Target, a mobile element protein from Cyanophyceae (possibly a single domain of it): MLKKNWKTEELIENWTLIPSELELVNQKREANKIGFVVFLKYFQLMAHFPDYPSEIPEQVIAYISNQLNISPKTYFDYNWQGRSAKAYRVEIRILFNFKIATLEDCSTISDWLIAEIIQGRAKI

Starting binder, a nanobody numbered sequentially along its chain: QVQLVESGGGLVQAGGSLRLSCTASGRTFSIYIMAWFRQAPGKEREFLATVFWATGGTYYMDSVKGRFTISRDKGKNTVYLQMDSLKPEDTAVYYCTARVFGGKNRFYWGQGTQVTVSS

Here is the predicted structure of the unmutated complex.
């Protein structure tokens, strides 16, 4: 489902944290940060969470790890079935519902289209 | 809105170095990435390097990794591109870009600065 090869412009567009997202990531333990970013950005793209860690191309993991200045090894060690992973999925669904309700964040054409695509998604 | 002004381009001999600068003004608090692109005559614009504004993390195109270094000074709202071991094929117009959040325009571009590398 997620494409395997990303152009650099697509990595920048889809896998970069804005300041408010980075604040959330900074609250997480280093061991969990890349996993959380994967859940957050994947959900923004696909409107559901990935099923397996291997679904995410190594190219994307490298981009995220460089962005955060942390080892990509932390992603490969991350427990997707643990309490933090479950809590993060809940947190991300809540954040997404808030963002949809805030019209200011939908002021661009692309933001508007994303909101229309995701309007029937899972709720918490 | 954000305005970007590049400087530091010019003529240099192969093997030489240049440092490009790009200063942002306006709604700079909304910037989360600054990056460098270049465009050689008759070619498509290509990505070179980006800096993530808050963390200082960097990402490079493989062809320039090790020769080019992107950096930023948050206090001056300025991004730099240090270009070492320059080759004639690095001859291009170099563009600074910024990505912002919270508006209709997500991308801003500078006017470009010419870099010419003679053999």
């Amino acid at each position: 489902m997620l494409k395997k090869n990303w152009k650099t412009e697509e990595l920048i567009e889809n896998w970069t944290l804005i300041p408010s997202e980075l604040e959330l990531v900074n609250q997480k333990r280093e061991a969990n940060k890349i996993g959380f970013v994967v859940f957050l950005k994947y959900f923004q793209l696909m409107a559901h969470f990935p099923d397996y860690p291997s679904e995410i191309p190594e190219q994307v993991i490298a981009y995220i790890s460089n962005q955060l200045n942390i080892s990509p090894k932390t992603y490969f060690d991350y427990n997707w079935q643990g309490r933090s992973a479950k809590a993060y999925r809940v947190e991300i669904r809540i954040l997404f519902n808030f963002k949809i309700a805030t019209l200011e964040d939908c002021s661009t054409i692309s933001d508007w289209l994303i909101a229309e695509i995701i309007q029937g998604r899972a709720k918490i | 809105q954000v305005q970007l002004v590049e400087s530091g381009g010019g003529l240099v001999q192969a093997g030489g170095s240049l440092r490009l600068s790009c200063t942002a003004s306006g709604r700079t608090f909304s910037i989360y990435i600054m990056a460098w692109f270049r465009q050689a005559p008759g070619k498509e614009r290509e990505f070179l390097a980006t800096v993530f504004w808050a963390t200082g993390g960097t990402y490079y195109m493989d062809s320039v990794k090790g020769r080019f270094t992107i950096s930023r000074d948050k206090g001056k709202n300025t991004v730099y591109l240090q270009m070492d071991s320059l080759k004639p094929e690095d001859t291009a117009v170099y563009y600074c870009t910024a990505r912002v959040f919270g508006g209709k325009n997500r991308f801003y571009w500078g006017q470009g600065t010419q870099v010419t590398v003679s053999s």

The site on the target combines helical residues (Thr8, Leu11, Ile12, Glu13, Pro19, Leu22, Tyr63 and Asn66 to Leu68) with loop residues (Thr16 to Ile18, and Asn69). The binder meets it with all three of its binding loops, CDR1 to CDR3, and with framework residue Phe47. Every structure and binding outcome here comes from a predictive model, and none has been measured.

Each variant is built on and compared with the working design, the best one so far.

## Position 59

In which direction does Tyr59→Phe push predicted binding? Sharply downward, so the starting binder remains the working design.

The binder's Tyr59, in CDR2, rests against the target's Thr8, Leu11, Tyr63 and Asn66. With phenylalanine there, the model cannot place the binder reliably. Only a hydroxyl has been removed, which suggests that this partly polar patch suits a ring with a polar tip, although no specific hydrogen bond is seen to account for it.

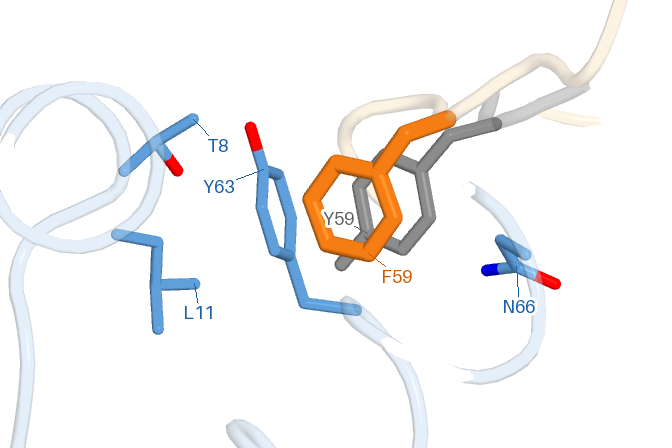
Tyr59→Phe beside the target's Thr8, Leu11, Tyr63 and Asn66, with the old side chain in gray, the new one in orange and target residues in blue. These views use one predicted model apiece and draw its polar contacts as dashes; the text counts only contacts that most of the models share.

## Position 103

Does Gly103→Ser tend to improve or spoil binding in the model? It seems to do neither, and the mutation is not kept.

Neither residue at this CDR3 position keeps up a contact with the target. The loop apparently has room for a small polar side chain but no use for it.

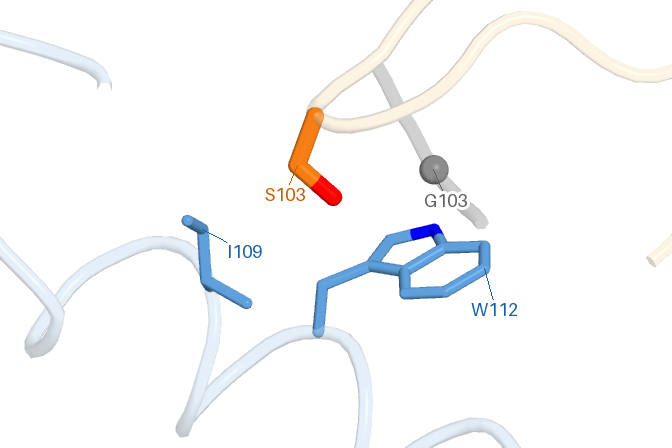
Gly103→Ser near the target's Ile109 and Trp112, with the old binder laid onto the new pose.

## Position 29

Which way does computed binding move with Phe29→Asp? Upward, and this variant becomes the working design.

Position 29 in the binder's CDR1 has no lasting contact with the target before or after, so contacts do not explain the gain. Replacing a bulky hydrophobic ring with a short, negatively charged group may change how the loop sits.

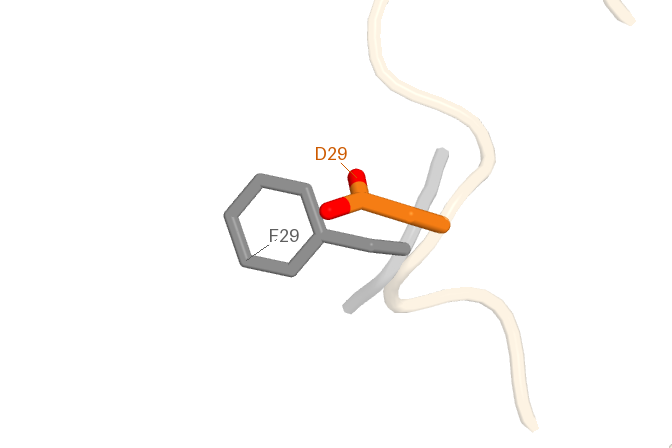
Phe29→Asp, with no target residue close enough to be drawn.

## Positions 57 and 107

Does Gly57→His/Phe107→Arg raise, lower or preserve expected binding? It lowers it greatly, and both mutations are dropped.

In the working design, Gly57 of CDR2 brushes the target's Asn66, Gln67 and Asn69, while Phe107 of CDR3 grazes Glu13. The variant has no dependable pose. Histidine may crowd a spot where the binder's backbone runs close to the target, but the arginine arrives with it, so the blame cannot be assigned.

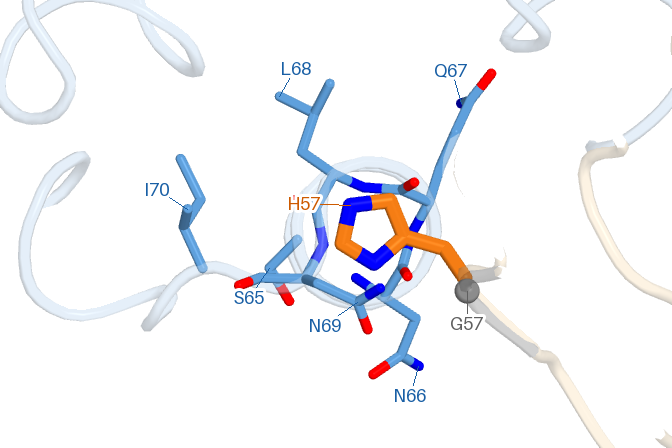
Gly57→His beside the target's Asn66, Gln67 and Asn69, with the variant laid onto the working design's pose.

## Position 54

Where does Ala54→Asn push predicted binding? Nowhere much, so the working design keeps its alanine.

Ala54 in CDR2 just reaches the target's Leu22. Asparagine also skims Pro19, but both contacts are faint. A polar amide has little to offer these nonpolar side chains, and the position seems peripheral enough to tolerate it.

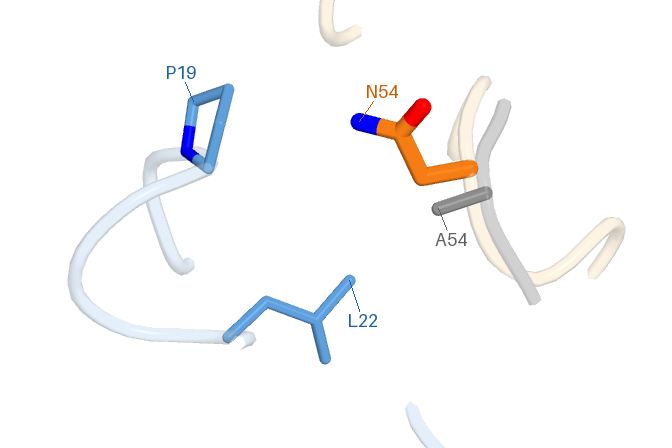
Ala54→Asn beside the target's Pro19 and Leu22.

## Positions 101 and 107

Is Phe101→Tyr/Phe107→Thr predicted to improve binding or spoil it? To improve it, and both CDR3 mutations are carried forward.

Tyr101 lies against the target's Ile18 and Pro19 just as phenylalanine did, an aromatic face being a good match for those hydrocarbon surfaces. Thr107 gives up the old ring's marginal contact with Glu13. Shedding a poorly buried hydrophobic group beside a charged residue could help, but this variant cannot separate the two mutations.

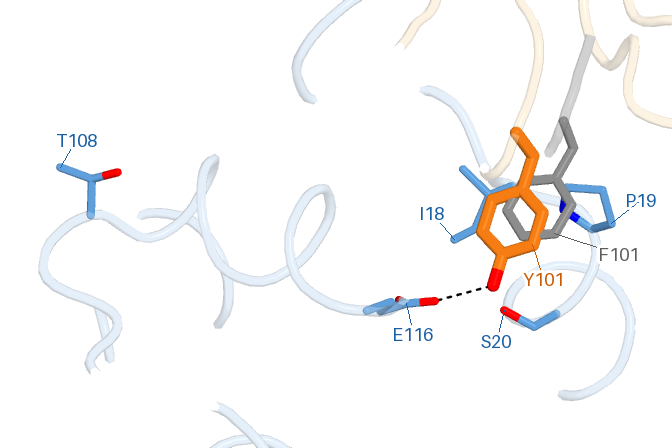
Phe101→Tyr with the target's Ile18, Pro19, Ser20, Thr108 and Glu116.

## Position 105

In which direction does modelled binding move with Asn105→Pro? Upward, so Pro105 joins the working design.

Neither side chain makes steady contact with the target. Proline restricts the backbone, so it may hold CDR3 in a shape that presents the loop's contacting residues well. The contacts themselves offer no explanation.

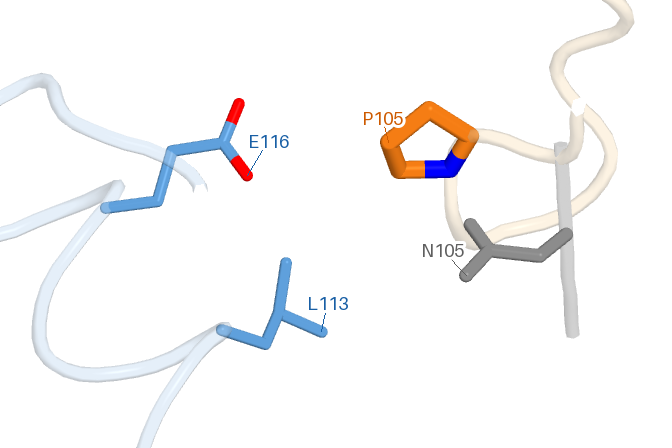
Asn105→Pro near the target's Leu113 and Glu116, with the old binder laid onto the new pose.

## Positions 55, 57 and 59

Is Thr55→Leu/Gly57→Gln/Tyr59→Ser expected to raise, lower or preserve binding? To lower it by a wide margin, and none of these CDR2 mutations is kept.

Thr55 hydrogen-bonds to the backbone of the target's Gln67, whereas leucine has no polar group and only grazes that residue. Ser59 retains just a light touch on Asn66 from the broad patch that tyrosine covered. Gln57 does gain contacts, packing against Asn66 and Asn69 and hydrogen-bonding to the Asn66 backbone.

The whole binder shifts. Its Ile33 now meets the target's Ile12, its Phe37 meets Glu9, and its Thr58 backbone bonds to Asn66, while its Arg99 loses a salt bridge to Glu13. The new contacts apparently fail to make up for the old ones, though no single mutation can be held responsible.

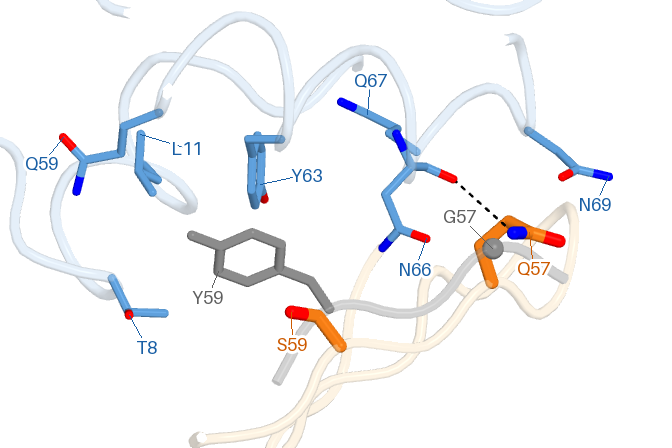
Tyr59→Ser and Gly57→Gln among the target's Thr8, Leu11, Tyr63, Asn66, Gln67 and Asn69.

## Positions 32, 101 and 105

Which way does Tyr32→Phe/Tyr101→Met/Pro105→Ser push computed binding? Steeply downward, so the working design stands.

Tyr32 in CDR1 covers the target's Thr16, Leu17, Ile18 and Pro19, and phenylalanine keeps all but Leu17. Met101 still reaches Ile18 and Pro19, though with a flexible chain in place of a flat ring. Ser105, like proline, stays clear of the target. So small a change in contacts hardly explains the drop. A looser CDR3 and a poorer fit around Ile18 and Pro19 are both possible causes.

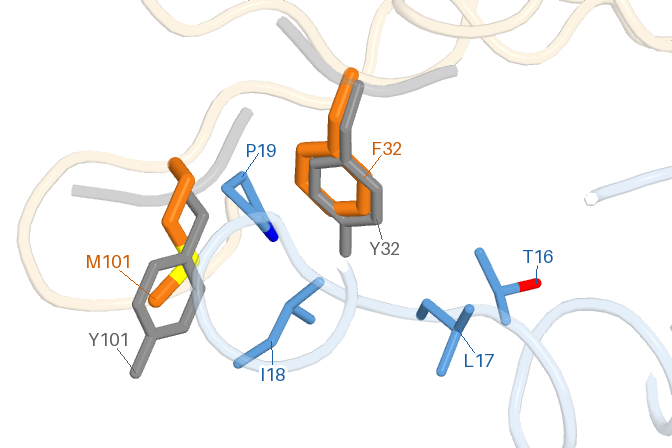
Tyr32→Phe and Tyr101→Met against the target's Thr16, Leu17, Ile18 and Pro19.

## Positions 30, 33 and 54

Does Ser30→Gly/Ile33→Ala/Ala54→Asn tend to improve or spoil predicted binding? It tends to improve it, and all three mutations enter the working design.

Position 30 stays out of contact, Ala33 gives up the isoleucine's packing on the target's Thr16, and Asn54 brushes Leu22 as alanine did. Ala54→Asn alone made little difference in an earlier design, which points tentatively to the two CDR1 mutations. Smaller residues may let that loop settle more comfortably, even at the cost of a contact.

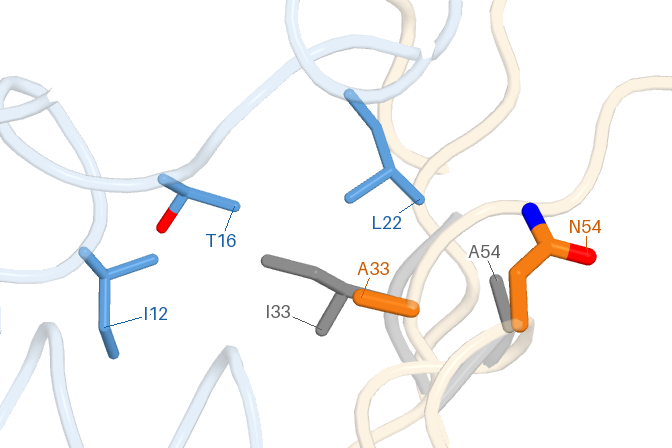
Ile33→Ala and Ala54→Asn with the target's Ile12, Thr16 and Leu22.

## Position 57

Which direction does expected binding take with Gly57→Glu? Far downward, and glycine stays.

The binder's light contact with the target's Asn66, Gln67 and Asn69 gives way to a complex the model cannot settle on. This time the mutation at 57 acts alone. The variants carrying histidine or glutamine here also fared badly, so bulk or the loss of glycine's backbone freedom is a likelier common cause than charge.

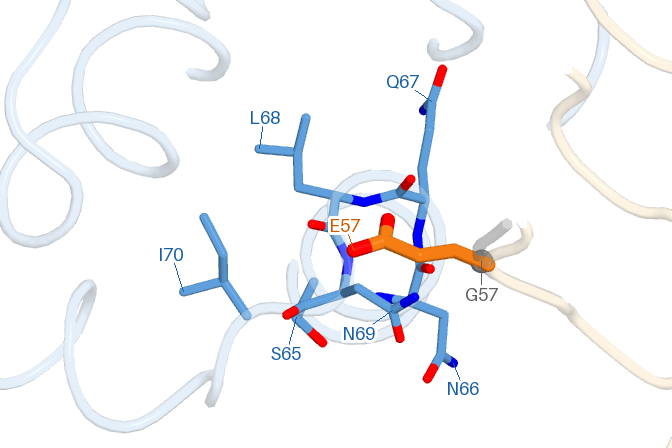
Gly57→Glu beside the target's Asn66, Gln67 and Asn69, with the variant laid onto the working design's pose.

## Position 54 again

Does Asn54→Gln raise, lower or preserve modelled binding? It roughly preserves it, and the working design keeps asparagine.

Longer by one carbon, glutamine packs properly against the target's Leu22, but the binder's neighbouring Thr55 loses its own contact with that leucine. One contact seems simply to replace another.

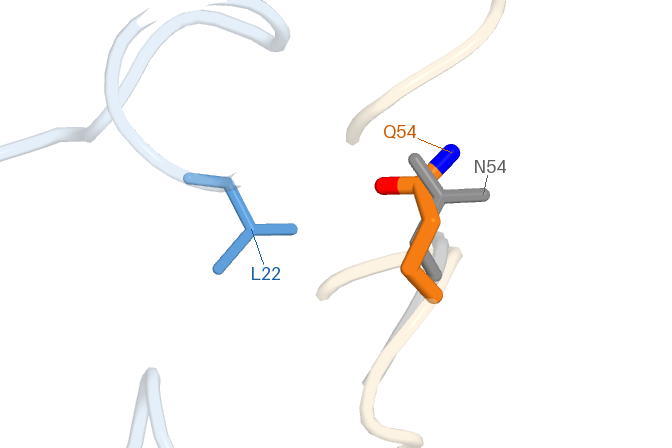
Asn54→Gln beside the target's Leu22.

## Position 55

In which direction does Thr55→His push predicted binding? Strongly downward, so threonine is retained.

Thr55 both packs on the target's Leu22 and hydrogen-bonds to the Gln67 backbone. With histidine, no reliable pose emerges. Histidine can form hydrogen bonds too, but its ring is larger and holds its polar atoms farther out. Together with the earlier leucine variant, this suggests a need for a short side chain with a well-placed hydroxyl.

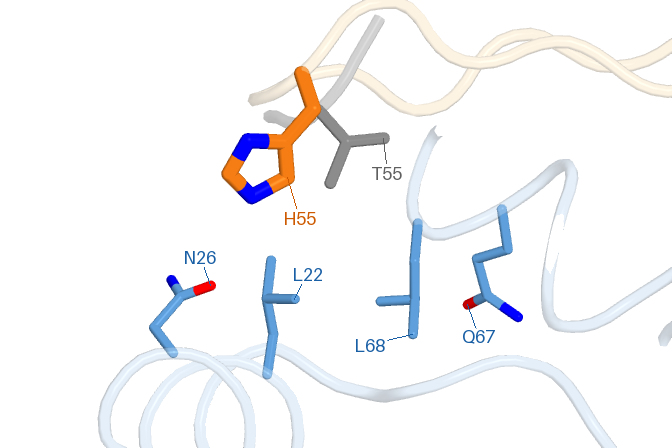
Thr55→His near the target's Leu22, Asn26, Gln67 and Leu68, with the variant laid onto the working design's pose.

## Positions 29, 33 and 104

In the model, does Asp29→Phe/Ala33→Ile/Lys104→Gly improve binding or spoil it? It spoils it, and the variant is set aside.

Ile33 regains its contact with the target's Thr16, while positions 29 and 104 have no stable contacts either way. Two of these mutations undo changes from earlier successful variants, which fits a preference for smaller residues at those CDR1 positions. Losing the lysine from CDR3 could also contribute.

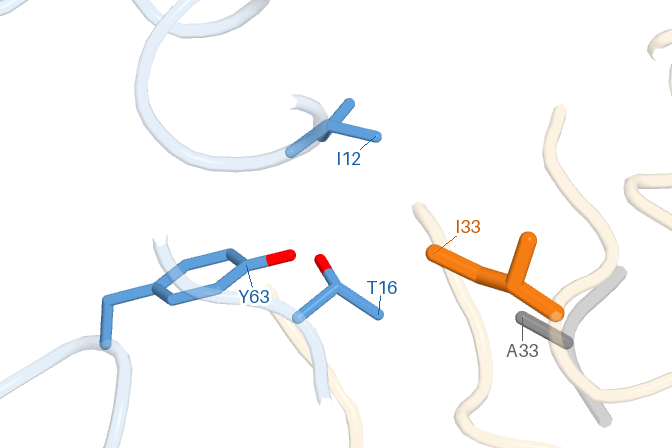
Ala33→Ile with the target's Ile12, Thr16 and Tyr63.

## Position 101

Which way does computed binding move with Tyr101→Phe? It stays about flat, and tyrosine remains in the working design.

Both rings sit against the target's Ile18 and Pro19, so the hydroxyl appears dispensable here. This hints that the earlier gain from Phe101→Tyr/Phe107→Thr owed more to position 107, although the binder has changed since then.

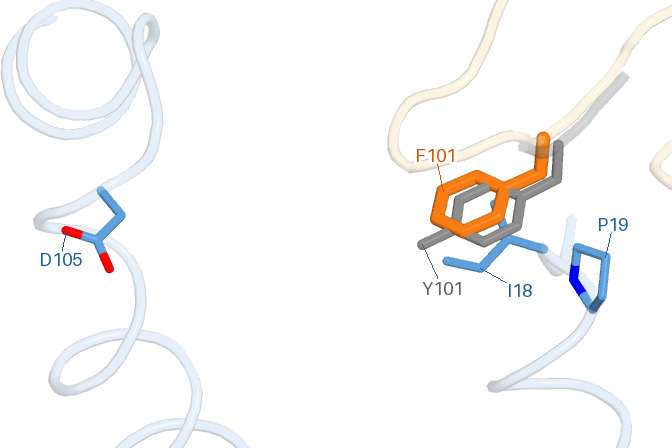
Tyr101→Phe with the target's Ile18, Pro19 and Asp105.

## The design and its target

The best design overall carries Phe29→Asp/Ser30→Gly/Ile33→Ala/Ala54→Asn/Phe101→Tyr/Asn105→Pro/Phe107→Thr. It is predicted to bind far better than the starting nanobody, and its interface is modelled with confidence.

Its sequence: QVQLVESGGGLVQAGGSLRLSCTASGRTDGIYAMAWFRQAPGKEREFLATVFWNTGGTYYMDSVKGRFTISRDKGKNTVYLQMDSLKPEDTAVYYCTARVYGGKPRTYWGQGTQVTVSS

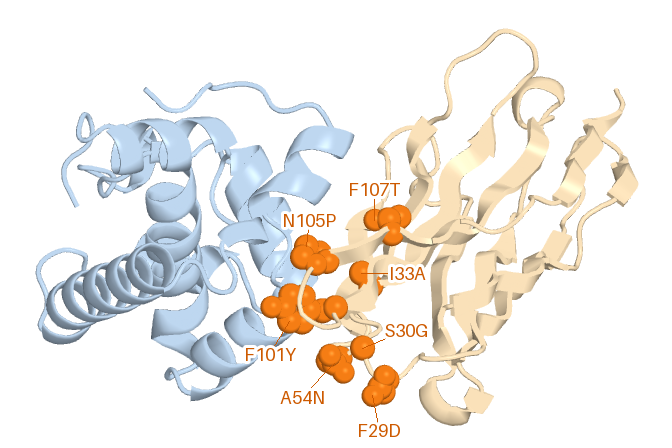
The whole final complex, with the target in pale blue, the binder in pale orange and side chains that differ from the start as orange spheres.

The predictions favor aromatic rings over the target's Thr16 to Pro19 stretch. The binder's Tyr32 spans it, and either tyrosine or phenylalanine at 101 covers Ile18 and Pro19. In CDR2 they favor tyrosine, hydroxyl included, at 59 against the target's Tyr63 and Asn66, threonine at 55 for Leu22 and the Gln67 backbone, and glycine at 57. Position 54 accepts alanine, asparagine or glutamine.

The rest of the modelled interface rests on binder residues that were never varied: Phe52 against the target's Thr16, Tyr63, Asn66 and Gln67, Phe47 against Thr8 and Ile12, Met61 against Thr8, and Arg99 against Ile12. The salt bridge from Arg99 to Glu13 is not among the final contacts.

Around this core, the predictions favor aspartate at 29, proline at 105 and, less certainly, small residues at 30, 33 and 107. They argue against adding bulk at 55 or 57, trimming Tyr59, or giving up established contacts for new ones in a shifted pose.